# Shaping a minibinder against an Acidithiobacillus DUF3293 protein

The target was a DUF3293 domain-containing protein from Acidithiobacillus, or possibly one domain of it. Its site combined a helix with neighboring strands and loops rich in tryptophan.

Target sequence: MPSPWQRRTTRKRSVPLPAHTAELISAYQRSSYVCPSLRLNWRIGGSCHGRHGAILGAWNPHSQRQGLWRNLRADRQLERRLRRVGRGAPVTVWGGCASWWEQHYFAAGLDPRTACWLAGAMRQNAWLWLDGRRVFLVCCAE

Starting binder sequence: MIQNFSIPAFIILVALLKAVLDGKISIDELEDKLEKTAKEYGDDDITKEDIDEILKEAEEDLKEE

The 65-residue binder laid its first helix across the target's Trp59, Trp94 and Trp101 and along the target helix bearing Leu68, Trp69, Leu72, Arg73 and Arg76. Its third helix also reached Trp69. Every structure and outcome here was computed, and no affinity was measured. Each mutant was compared with its parent, the best binder up to that point.

## Position 57 and the edges of the site

Q3L+V20I+E53R+E57D was predicted to weaken binding sharply. In the parent, Gln3 had touched the target's Pro4 and made a backbone hydrogen bond to Ser99, Val20 had rested on target Trp69, and both glutamates had only grazed the target. The mutant had no reliable placement, leaving the cause unclear.

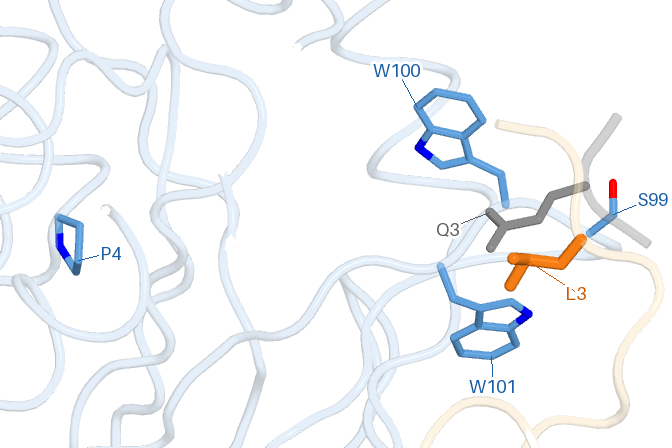
Q3L near target Pro4, Ser99, Trp100 and Trp101, with the old side chain in gray, the new one in orange and target residues in blue. The close-ups each come from a single predicted structure, whose polar contacts are dashed; the discussion ignores those that don't recur across predictions.

With I7F+E57R, predicted affinity decreased. Phe7 extended the old isoleucine's contact with target Trp101 to Val34 and Trp94, but Arg57 found no lasting partner. The binder shifted, and its Leu30 and Ile54 let go of target Trp69, which may have outweighed the added packing.

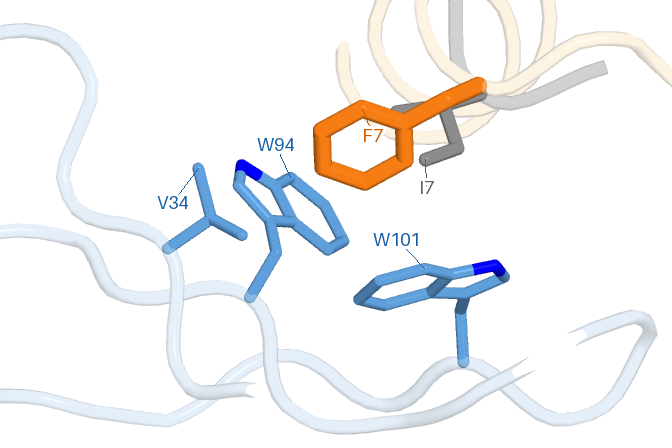
I7F beside target Val34, Trp94 and Trp101.

Computed binding went down steeply for K18P+D22G+E57R+L62I, which could not be placed with confidence. The binder gave up Lys18's bonds to target Asp75, Gln103 and Tyr105, and Asp22's salt bridge to target Arg76. Proline and glycine could also have destabilized helix 1.

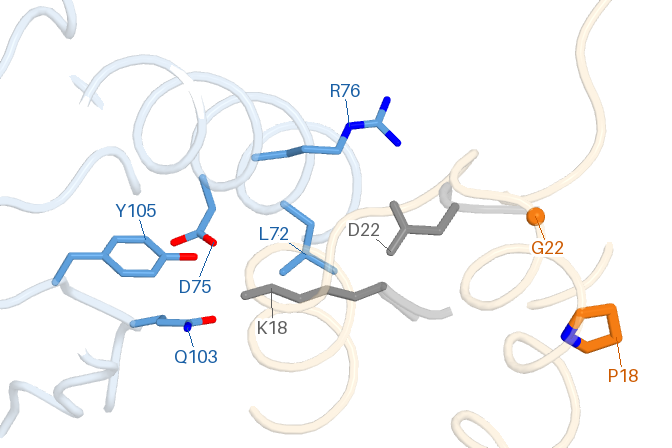
K18P+D22G laid onto the parent's pose, with target Leu72, Asp75, Arg76, Gln103 and Tyr105.

E57I alone was expected to hurt badly, and no dependable complex emerged. Glu57 had merely brushed the target's Trp5, Leu68 and Trp69, so its contacts did not explain the size of the loss. The starting binder remained the parent.

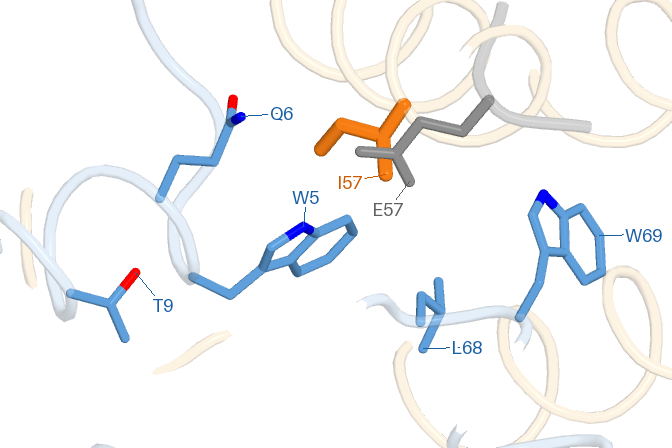
E57I near target Trp5, Gln6, Thr9, Leu68 and Trp69.

## Along the target's helix

L17M+E65Q was predicted to boost binding and became the parent. Met17 lay against target Leu68, Trp69 and Leu72 just as leucine had, while the binder's Gln65 traded a salt bridge with target Arg73 for a glancing touch. Flexible methionine may have fitted more comfortably, but neither mutation was tested alone.

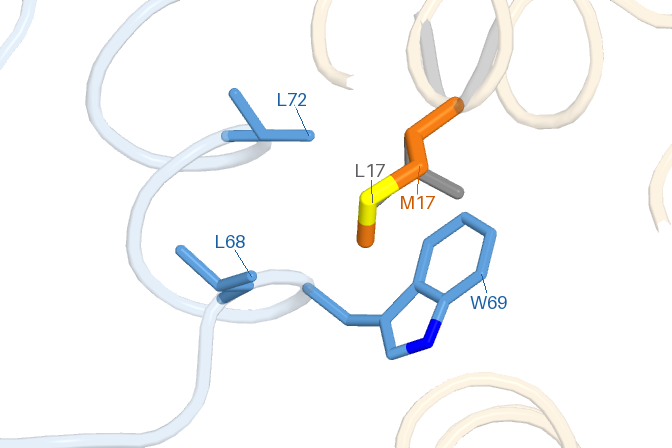
L17M against target Leu68, Trp69 and Leu72.

Predicted affinity decreased greatly with I11M+L21I+L30Q+L62P, and the binding mode became uncertain. Binder Ile11 had packed on target Trp94, Leu21 on Trp69, Leu72 and Arg73, and Leu30 on Trp69. Reshaping these hydrophobic contacts may have been costly, as may the proline in helix 3.

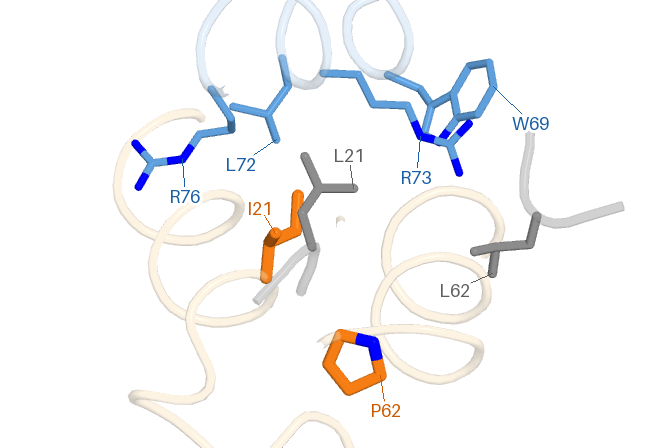
L21I+L62P near target Trp69, Leu72, Arg73 and Arg76.

A58V+D61V was predicted to diminish binding severely, leaving no convincing pose. Both original residues had leaned on target Trp69, and Asp61 had paired with target Arg73. Valine cannot form that salt bridge, and its branched side chain may have crowded the tryptophan or strained the helix.

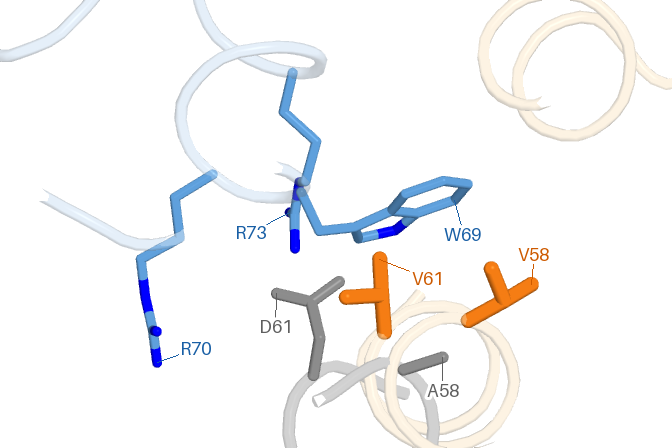
A58V+D61V near target Trp69, Arg70 and Arg73.

## Helix 1 and the tryptophan cluster

For Q3K+F5K+I11L+K18V, computed binding went down a long way. Leu11 still met target Trp94, but Lys3 lost glutamine's packing on target Ser99 and Trp100, and Lys5 stayed unengaged. Val18 rested on target Arg76, replacing lysine's contact with Leu72 and its polar bonds. The binder moved, and its Val14 left target Trp59.

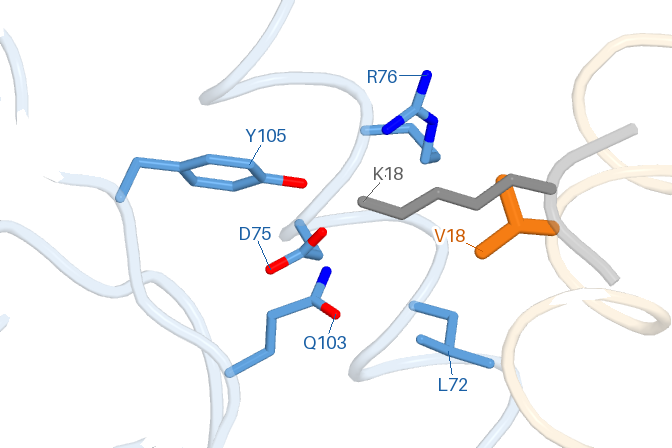
K18V with target Leu72, Asp75, Arg76, Gln103 and Tyr105.

I7L+F10M+D50T+Q65E left predicted affinity about unchanged, so the parent was kept. Leu7 added target Val34 and Trp94 to its contact with Trp101, whereas Met10 kept Trp94 but lost Trp59 and Trp101. These effects may have canceled. Neither Thr50 nor Glu65 of the binder held a steady contact.

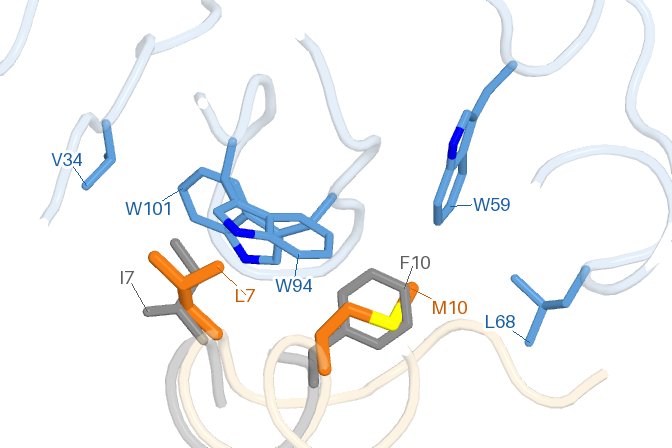
I7L+F10M among target Val34, Trp59, Leu68, Trp94 and Trp101.

I7K+F10V+K18L+D61Y was expected to hurt. Lys7 and Val10 kept their predecessors' tryptophan partners, though a charge and a smaller side chain probably suited them less well. Leu18 gave up lysine's polar bonds, and Tyr61 packed against target Trp69, Arg70 and Arg73 without the old salt bridge. The binder's Leu21 also lost its hold on target Leu72, Arg73 and Arg76.

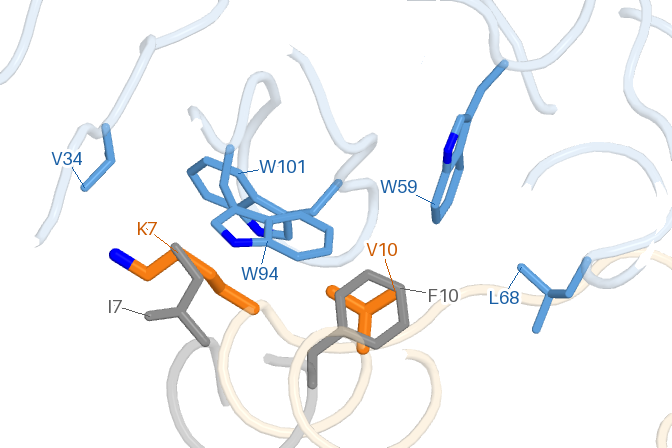
I7K+F10V among target Val34, Trp59, Leu68, Trp94 and Trp101.

On its own, I7L was predicted to strengthen binding, and it was carried forward. Isoleucine had reached only target Trp101, while leucine also reached Val34 and Trp94. Moving the branch farther from the backbone apparently filled this hydrophobic patch better. Phenylalanine had found the same partners earlier, but E57R had obscured its effect.

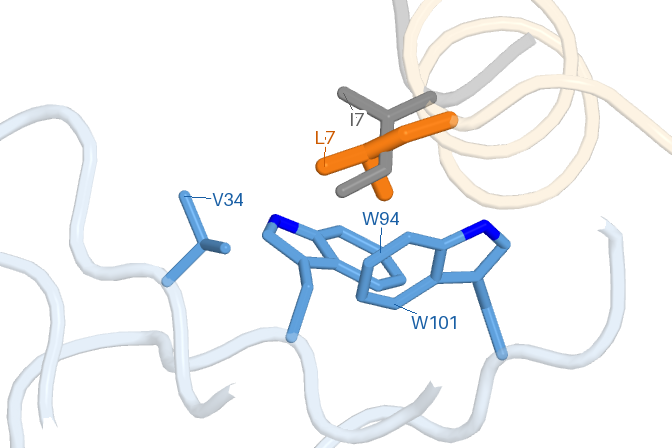
I7L beside target Val34, Trp94 and Trp101.

## Around Trp69

Predicted affinity decreased with V20I+A58M. Both larger side chains still touched target Trp69, but the binder's Met1 lost target Arg65 and Trp100, and its Ile54 lost Leu68. Extra bulk around Trp69 may have disturbed the fit elsewhere.

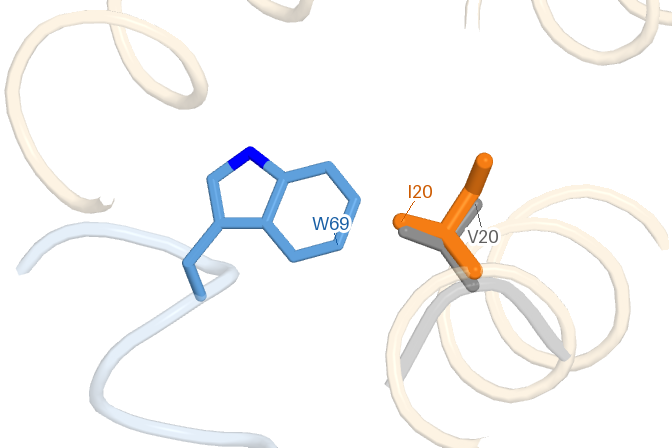
V20I against target Trp69.

N4G+L21M+E57D+D61G was expected to help and became the new parent. Where Glu57 had only skimmed the surface, Asp57 packed on target Gly67 and Trp69 and hydrogen-bonded to the backbone of Leu68 and Trp69. A short carboxylate is well suited to capping the start of a helix this way, although E57D had also appeared in a mutant with much weaker predicted binding.

Gly4 replaced asparagine's hydrogen bond to target Ser99 with one between backbones, and Met21 kept target Trp69, Leu72 and Arg73 but lost Arg76. The salt bridges from binder positions 61 and 18 to target Arg73 and Asp75 both disappeared, suggesting that neither was essential.

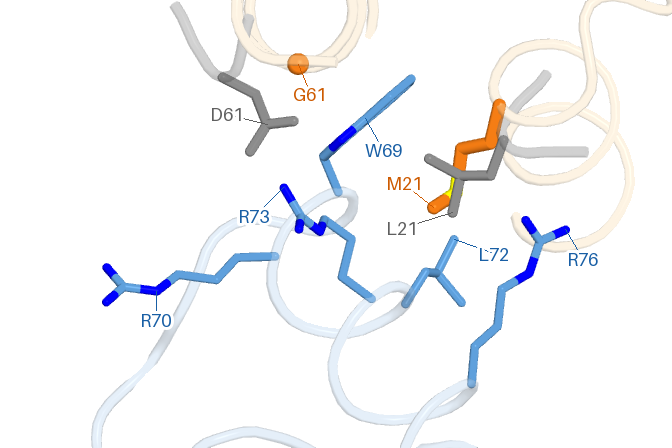
L21M+D61G near target Trp69, Arg70, Leu72, Arg73 and Arg76.

## The binder's N-terminal loop

Computed binding went up with I2L+Q3E+F5I+K18Q, and all four mutations were kept. Leu2 found target Leu68, where isoleucine had had no steady partner. Glu3 retained target Trp100 and added a salt bridge to target Arg65, plausibly anchoring the loop. Ile5 stayed peripheral, and Gln18 kept target Leu72 while losing the hydrogen bond to Gln103.

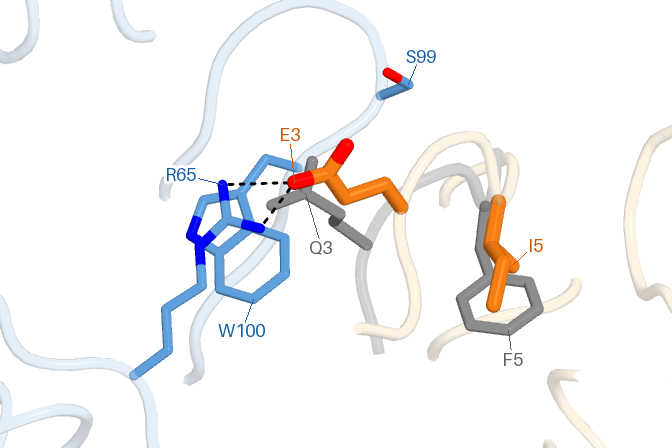
Q3E+F5I near target Arg65, Ser99 and Trp100.

L2Y+G4Q+F10M+D22W was predicted to diminish binding. Tyr2 still met target Leu68, but Gln4 lost the backbone bond to target Ser99, and Trp22 gave up the salt bridge to target Arg76. Met10 again kept only Trp94 of the target tryptophans that phenylalanine had bridged. Any of these losses could have contributed.

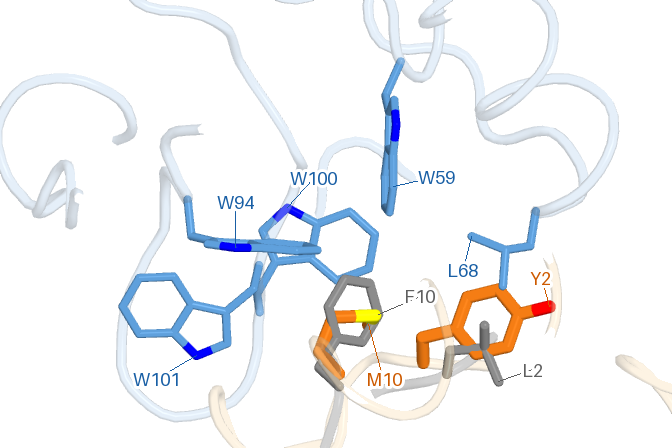
L2Y+F10M with target Trp59, Leu68, Trp94, Trp100 and Trp101.

## The hydrophobic face of helix 1

L7K+I11P+M17Q+A58L was expected to hurt greatly, and it yielded no trustworthy pose. Polar side chains replaced Leu7, from the target's Val34 patch, and Met17, from its Leu68, Trp69 and Leu72 patch. Proline may also have bent helix 1, while Leu58 added bulk where alanine had met target Trp69.

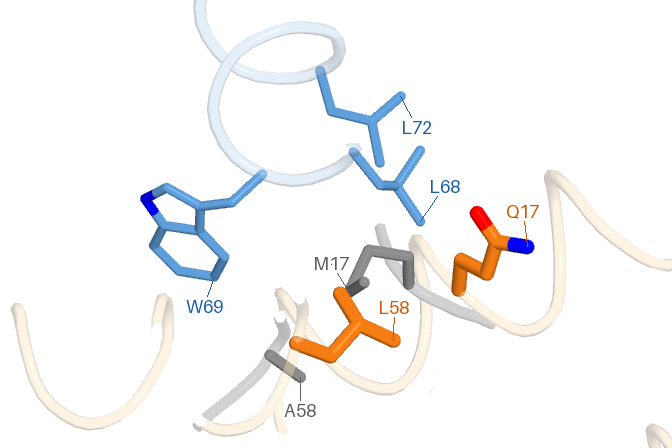
M17Q+A58L near target Leu68, Trp69 and Leu72.

With F10H+M17E, predicted affinity decreased despite new hydrogen bonds from binder His10 and Glu17 to the backbones of target Trp101 and Trp69, respectively. His10 lost target Trp59, and the binder's Val14 and Gln18 lost target Leu72. Glu17 kept methionine's neighbors, but placing a charge among them probably cost more than its bond repaid.

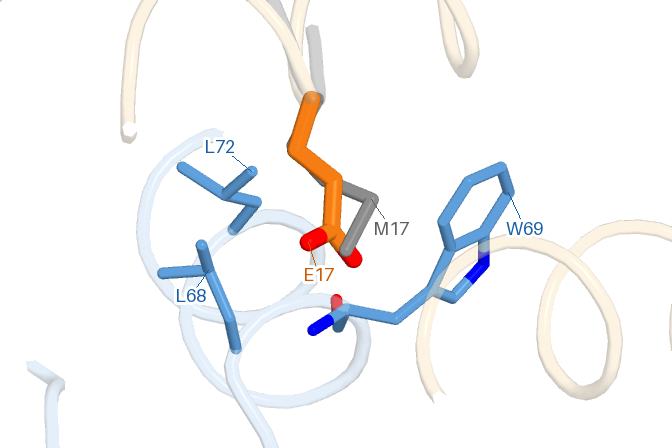
M17E against target Leu68, Trp69 and Leu72.

L7W+F10W was predicted to weaken binding substantially. Binder Trp7 no longer reached target Val34, and binder Trp10 left target Trp94 while gaining Leu68, Trp100 and a bond to Trp101's backbone. The binder's Gly4 lost its bond to target Ser99, and its Val14 lost Trp59. Together, the indole rings seemed too large for the space.

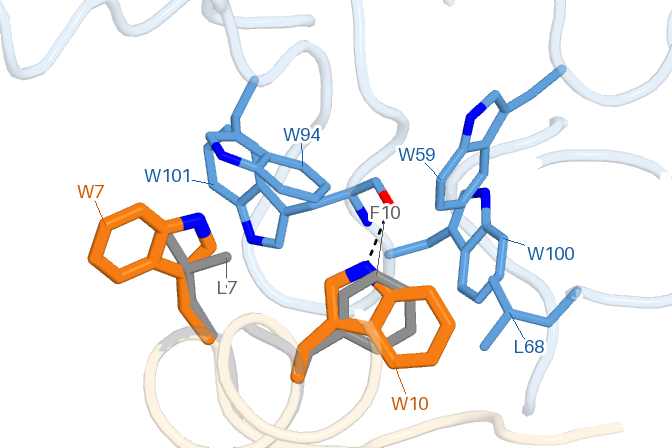
L7W+F10W with the parent laid onto the new pose, near target Trp59, Leu68, Trp94, Trp100 and Trp101.

## What the target wants from a binder

The best design was the I2L+Q3E+F5I+K18Q mutant, which also carried L17M+E65Q, I7L and N4G+L21M+E57D+D61G. Its interface was modelled with confidence, and its predicted binding was far stronger than the starting binder's.

Final binder sequence: MLEGISLPAFIILVALMQAVMDGKISIDELEDKLEKTAKEYGDDDITKEDIDEILKDAEEGLKEQ

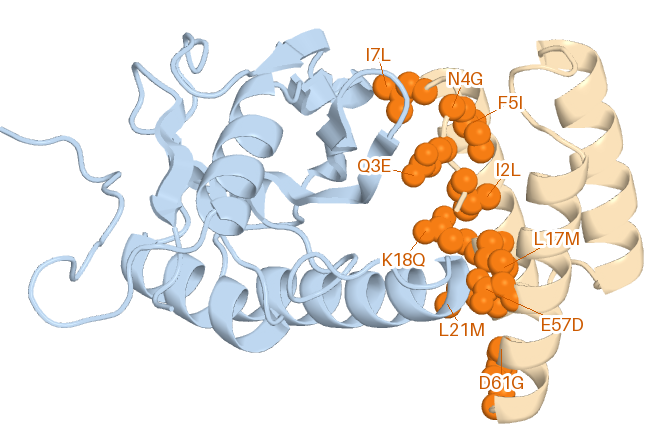
The whole final complex, with the target in pale blue, the binder in pale orange and side chains that differ from the start as orange spheres.

The predictions favored a hydrophobic stripe along binder helix 1. Leu7, Phe10, Ile11 and Val14 covered the target's tryptophan cluster, while Met17, Val20 and Met21 lay against Trp69 and its neighbors. Only the leucine at position 7 had its predicted benefit isolated, so the other preferences were inferred from combinations and contacts.

At the edges, the predictions favored well-placed polar groups on the binder: Glu3 facing target Arg65, Asp22 facing target Arg76, Gly4's backbone meeting target Ser99, and Asp57 bonding to the backbone at the start of the target's helix. They argued against isoleucine at position 57 and, less directly, against charges in the stripe, prolines in the helices, paired tryptophans at positions 7 and 10, and anything bulkier than alanine at position 58.